Engineer: The target is the sulfur carrier protein ThiS from Bacillales: MVVVLNGKKVELADDVQNVRALLASYQLQEKIVVVEQNGEIIDRSRYEEAPIMDGDRIEIVHFVGGG

The starting antibody Fv is: VH: QVQLVQSGAEVKKPGSSVKVSCKASGGSYRIYFMHWVRQAPGQGLEYLGYILVVLDAANYNEKFKGRVTITADKSTSTAYMELSSLRSEDTAVYYCARFIYRFPFEEDFYWGQGTMVTVSS VL: DVVMTQSPLSLPVTLGQPASISCRSSQSLVDSDGDTYLYWFQQRPGQSPRRLIYKASDRSSGVPDRFSGSGSGTDFTLKISRVEAEDVGVYYCMQHVNTPWTFGQGTKLEIK

Here is the predicted structure of the unmutated complex.
Amino acid sequence: MVVVLNGKKVELADDVQNVRALLASYQLQEKIVVVEQNGEIIDRSRYEEAPIMDGDRIEIVHFVGGG
Amino acid sequence: QVQLVQSGAEVKKPGSSVKVSCKASGGSYRIYFMHWVRQAPGQGLEYLGYILVVLDAANYNEKFKGRVTITADKSTSTAYMELSSLRSEDTAVYYCARFIYRFPFEEDFYWGQGTMVTVSS
Amino acid sequence: DVVMTQSPLSLPVTLGQPASISCRSSQSLVDSDGDTYLYWFQQRPGQSPRRLIYKASDRSSGVPDRFSGSGSGTDFTLKISRVEAEDVGVYYCMQHVNTPWTFGQGTKLEIK
């Protein structure tokens, strides 16, 4: 399937079916990130419940630095 | 290309407050951090804090003991830094800076032109 | 806070000669992703800072190849292979592995 990831069209592997799988495919599962899917911020607790669909618009921003 | 345009220079008296604006234009990303850094005359750079604009979530350098407040208005793509209880030591150029980590592709980092704030009696 | 220490603080250089600036951090700047979170900035007189180097060694777009960054862990170097008149200014290293971001004291490069 094809999504728009951080403003660029990206073809995802067939096993990338939710936000959690998307993050893992980029080795981001252990990093602090902010994910927006189709205008909605996806909380970390919902990563496995948020399906990835063809044509989705997804933004991933890596947070660098503590607080 | 991203441009950060800051509000004009200010002259303030000790004990007052200043609010500096930073308007972003030309950006293609909706999620970003806006950072604030200052530079006293002839001195190095000092970090004030950031705001994650989409969540209206700010974080501050504890050195400023709650004197700094960072806010944003998404509808105008403008971030604000307010510094209260001004002292002469707060005389500096105040910069906004926008940081975007565009994983997996690249990092982007942009500075505003700076805003001179002079605190004098 | 991560302490960043630059040397030298003042660097007079003959035009056309190399320049080298050292930066040391009080802790490793390598994050869990294996990347090194160190920037080098150039600040020309009267201007905002400009990023030269990211990830310790990668040149930003539009930065001449006479600038290079090296090092890892806690010890970093910015080199200018042949100093030009436009290189006059103050150079800062910055860590962004942790907030607050912290900067070196700056190195003032001058043509002698």

Analyst: The structures are modeled, so every binding effect is a prediction, not a measurement.

Engineer: Numbering each chain sequentially, what does VL D33E/V97G/N98S do? D33 forms a salt bridge with target K31, while the others graze target G65 and G66.

Analyst: Predicted affinity is about unchanged, so the starting design remains the incumbent. VL E33 rests against target E30, and VL D35 picks up the bridge to K31, which may compensate.

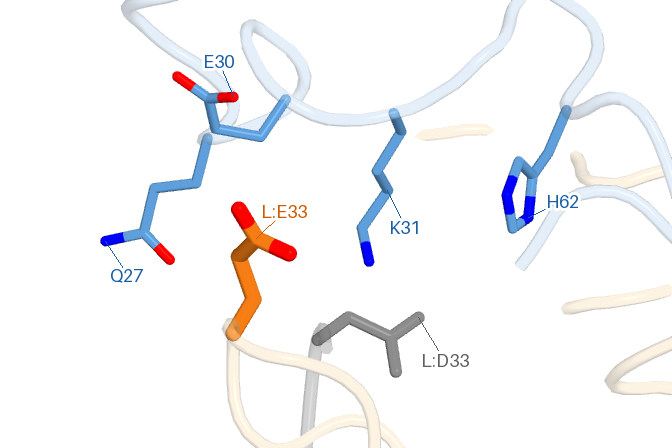
VL D33E near target Q27, E30, K31 and H62, with the old side chain gray, the new orange and the target blue. Here and below, any dashes link polar atoms that lie close in one sampled model; a bond that most other predictions lack is treated as absent in the text.

Engineer: And VH P104W? The proline lies against target Y26.

Analyst: Predicted affinity rises, making this mutant the incumbent. Tryptophan reaches target L5, N6, K8 and V10 as well as Y26, probably burying more of this largely nonpolar patch.

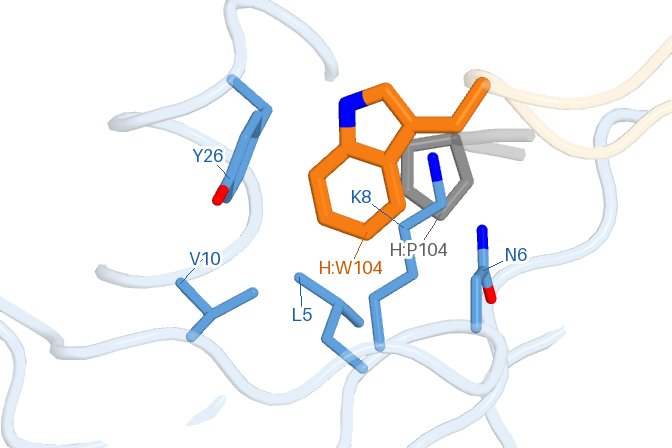
VH P104W with target L5, N6, K8, V10 and Y26, the old binder overlaid on the new pose.

Engineer: Its CDR-H3 neighbor F103 touches target L5, Y26, L28 and I60. What about VH F103V?

Analyst: It is a poorer predicted binder than the incumbent. Valine keeps Y26 and I60 but seems too short to reach the rest.

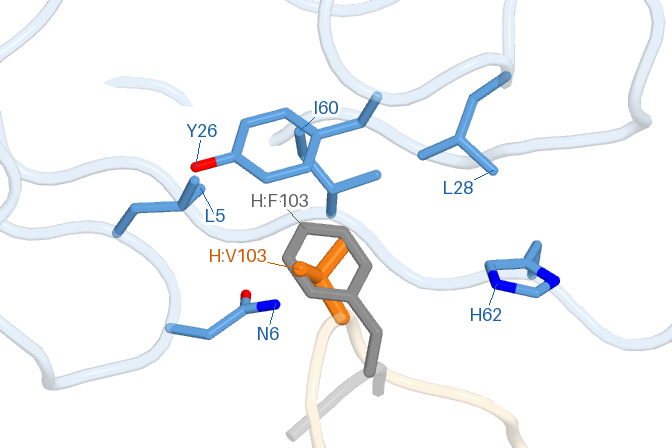
VH F103V with target L5, Y26, L28 and I60.

Engineer: What of VH W104G, where tryptophan spans the patch around target L5 and Y26?

Analyst: Predicted affinity falls. Glycine makes no lasting target contact, supporting the idea that nonpolar bulk helps here.

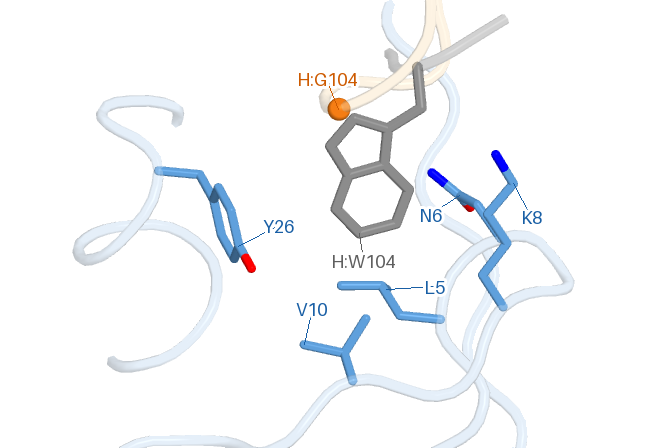
VH W104G with target L5, N6, K8, V10 and Y26.

Engineer: VH Y101 leans on target H62, and their backbones hydrogen-bond. How does Y101T fare?

Analyst: It comes out behind in the prediction. Threonine keeps those interactions and adds a hydrogen bond to H62's backbone, so the local contacts don't explain the loss.

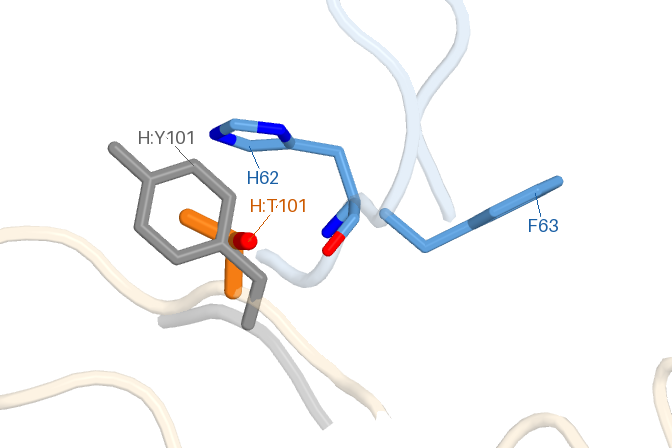
VH Y101T with target H62 and F63.

Engineer: Consider VH W104L with VL D33S/T99M. W104 covers the target's L5 and Y26 patch, D33 pairs with target K31, and T99 brushes target V64.

Analyst: Predicted affinity increases greatly, and this becomes the incumbent. The pose shifts: VH L104 meets target L5, Y26 and I60, while VH F103 takes over the tryptophan's former contacts. VL S33 hydrogen-bonds to target K31, VL M99 reaches target G67, and VH Y29 moves from target E59 to N6. The overall fit may be better, but no single mutation can take the credit.

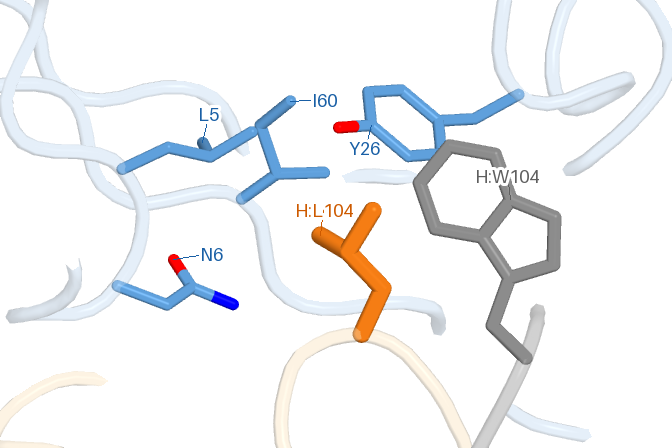
VH W104L with target L5, N6, Y26 and I60, the old binder overlaid on the new pose.

Engineer: What about VL H96Q? This CDR-L3 histidine touches target V64 and hydrogen-bonds to the target backbone at V64 and G66.

Analyst: Against the new incumbent, predicted affinity falls sharply. Glutamine still touches V64, but the hydrogen bonds disappear. Histidine probably helps pin the target's glycine-rich tail.

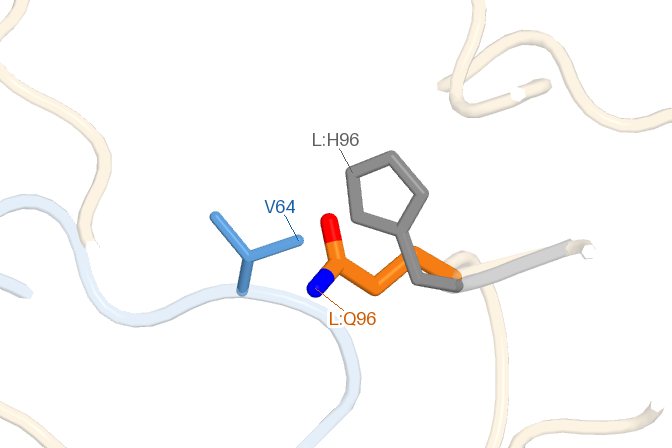
VL H96Q with target V64, the old binder overlaid on the new pose.

Engineer: And VH Y101E? The tyrosine now contacts target V61, H62 and V64, and hydrogen-bonds to H62's backbone.

Analyst: That is a far poorer predicted binder. Glutamate retains only V64, and its charge likely suits these valines badly.

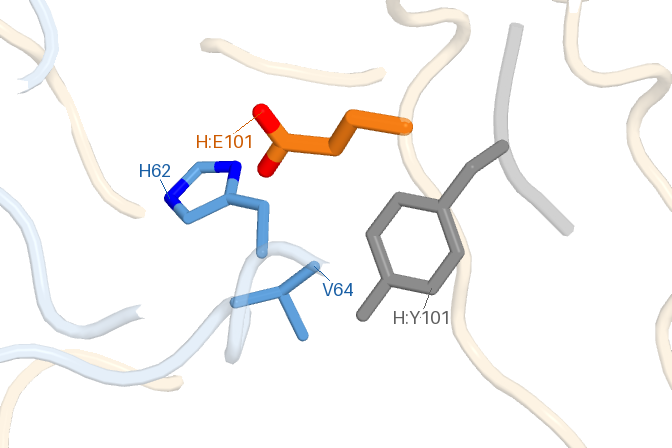
VH Y101E with target H62 and V64, the old binder overlaid on the new pose.

Engineer: In CDR-H1, VH R30 forms a salt bridge with target E36. What does R30D do?

Analyst: Predicted affinity decreases steeply. Aspartate finds no stable partner, and neighboring VH I31 loses target V34, E36 and V61. Reversing the charge plausibly turns attraction into repulsion.

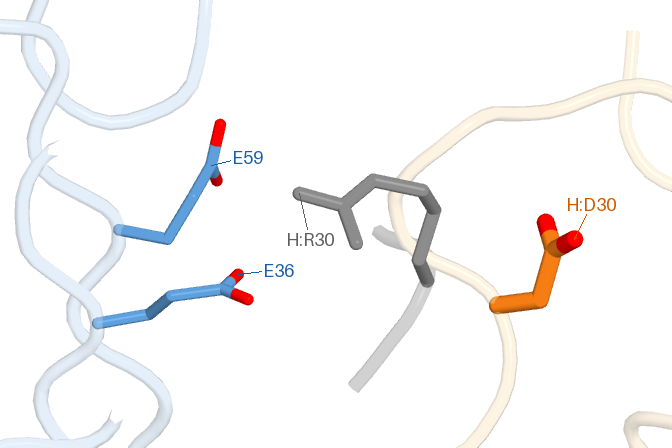
VH R30D with target E36 and E59.

Engineer: Returning to the tyrosine over target V61, H62 and V64, how about VH Y101N?

Analyst: It comes out far behind in the prediction, and asparagine holds no persistent contact. Together with threonine and glutamate, this suggests that smaller polar groups cannot replace the aromatic ring.

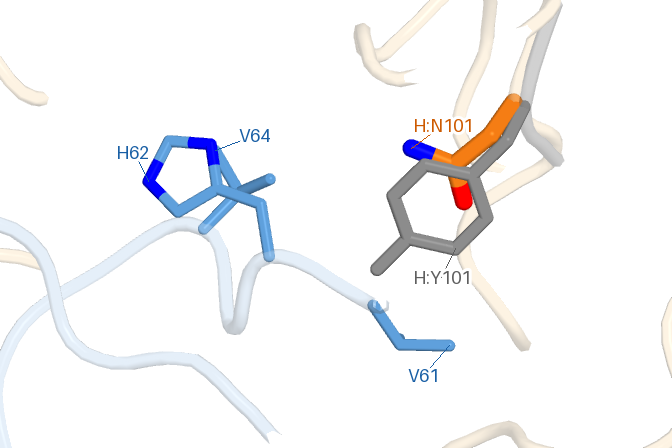
VH Y101N with target V61, H62 and V64.

Engineer: VL W101 sits against target F63 and hydrogen-bonds to the backbone of target G66. What happens with W101F?

Analyst: Predicted affinity falls a long way. Phenylalanine touches target F63 and V64 in a shifted pose. It lacks tryptophan's ring NH, and losing the bond to G66 may loosen the tail.

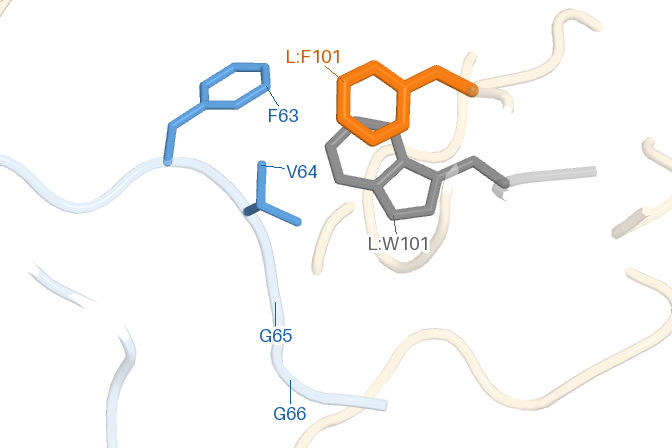
VL W101F with target F63, V64, G65 and G66.

Engineer: And VH F33R? The phenylalanine contacts target V34 and F63.

Analyst: This mutant is a much poorer predicted binder. Arginine keeps only F63, while VH H35 and Y50 lose their hold on that ring. A charge probably disrupts this hydrophobic cluster.

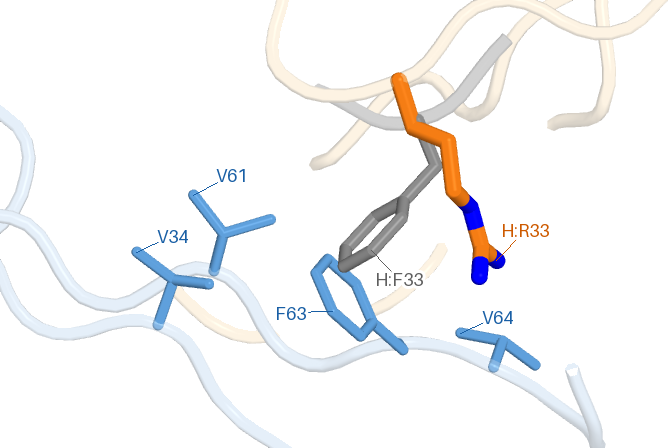
VH F33R with target V34, V61, F63 and V64.

Engineer: Take VH I31L/F99I with VL D31E. I31 touches target V34, E36 and V61, F99 touches target V64, and D31 bridges to target K31.

Analyst: Predicted affinity decreases greatly. VL E31 preserves the salt bridge, but VH L31 trades the valines for target E59, and VH I99 loses V64. Lost nonpolar contact is a likely cause, though the mutations can't be separated.

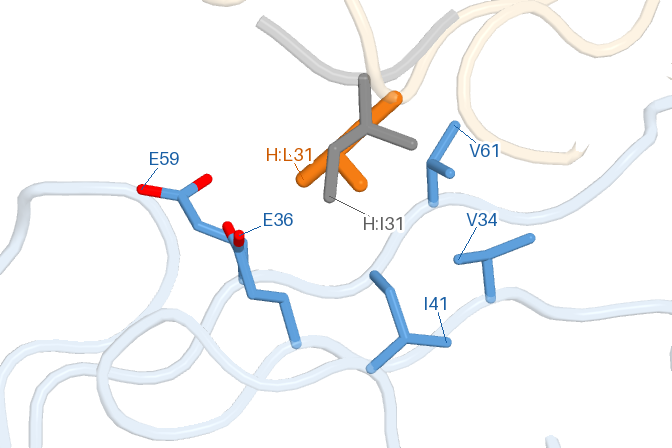
VH I31L with target V34, E36, I41, E59 and V61.

Engineer: What of VH Y29R/Y50P/L55F? Y29 hydrogen-bonds to target N6, Y50 rests on target F63, and L55 skims target I41.

Analyst: In the prediction, it comes out far behind. VH R29 bonds to the backbone of target I60 instead, VH P50 still meets F63, and VH F55 engages I41. Elsewhere, VH Y101 loses target V61 and V64. Proline might distort the binding site, but its effect isn't isolated.

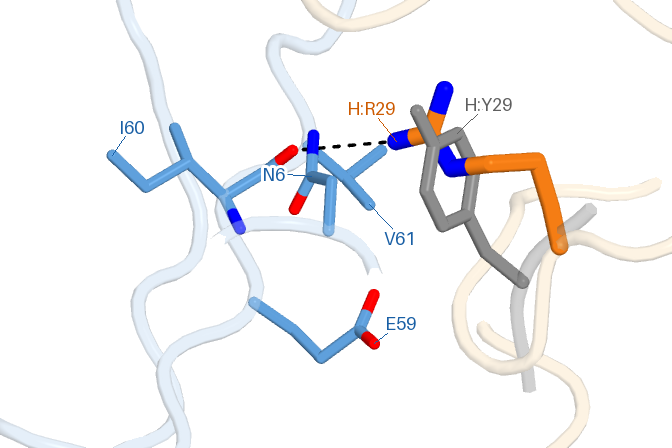
VH Y29R with target N6, E59, I60 and V61.

Engineer: And VH F99S with VL D35Y/Y37F? F99 touches target V64, D35 bridges to target K31, and Y37 hydrogen-bonds to K31 while touching target G65.

Analyst: Predicted affinity falls heavily. VL Y35 and F37 contact V64 but give up K31, and VH S99 has no steady partner. Losing the lysine's polar partners, the VH ring, or both could be responsible.

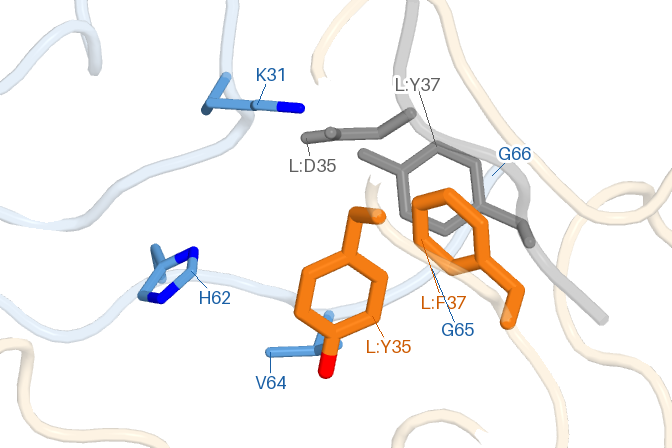
VL D35Y/Y37F with target K31, H62, V64, G65 and G66.

Engineer: Which design is best overall?

Analyst: The incumbent carrying VH P104L and VL D33S/T99M relative to the start. It is a far better predicted binder, with a confidently modeled interface: VH: QVQLVQSGAEVKKPGSSVKVSCKASGGSYRIYFMHWVRQAPGQGLEYLGYILVVLDAANYNEKFKGRVTITADKSTSTAYMELSSLRSEDTAVYYCARFIYRFLFEEDFYWGQGTMVTVSS VL: DVVMTQSPLSLPVTLGQPASISCRSSQSLVDSSGDTYLYWFQQRPGQSPRRLIYKASDRSSGVPDRFSGSGSGTDFTLKISRVEAEDVGVYYCMQHVNMPWTFGQGTKLEIK

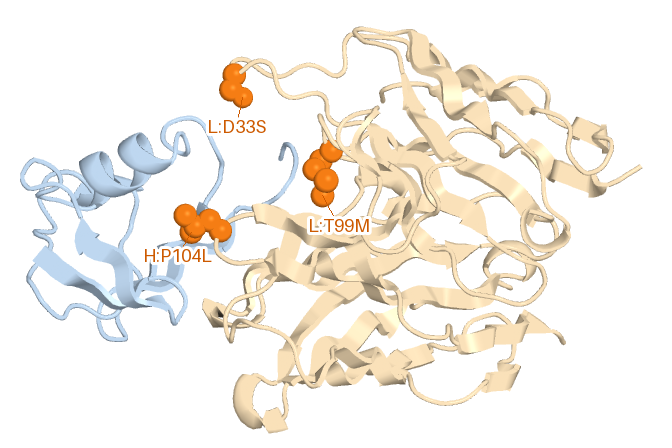
The final complex, target pale blue and binder pale orange, with side chains that differ from the start as orange spheres.

Engineer: So what does this target want from a binder?

Analyst: The predictions favor sizable hydrophobic side chains at VH 103 and 104 against target L5 and Y26, and aromatics at VH 33 and 101 around target V34 and V61 through V64. They favor a positive VH R30 opposite target E36, with VL H96 and W101 hydrogen-bonding to the tail's backbone. Keeping VH I31 and F99 against the target's valines, and acidic or hydroxyl groups around target K31, also looks useful, though that evidence comes from combined mutations. They disfavor shrinking the CDR-H3 anchors, placing charge against nonpolar surfaces, facing E36 with an acid, and removing the hydrogen bonds to the tail.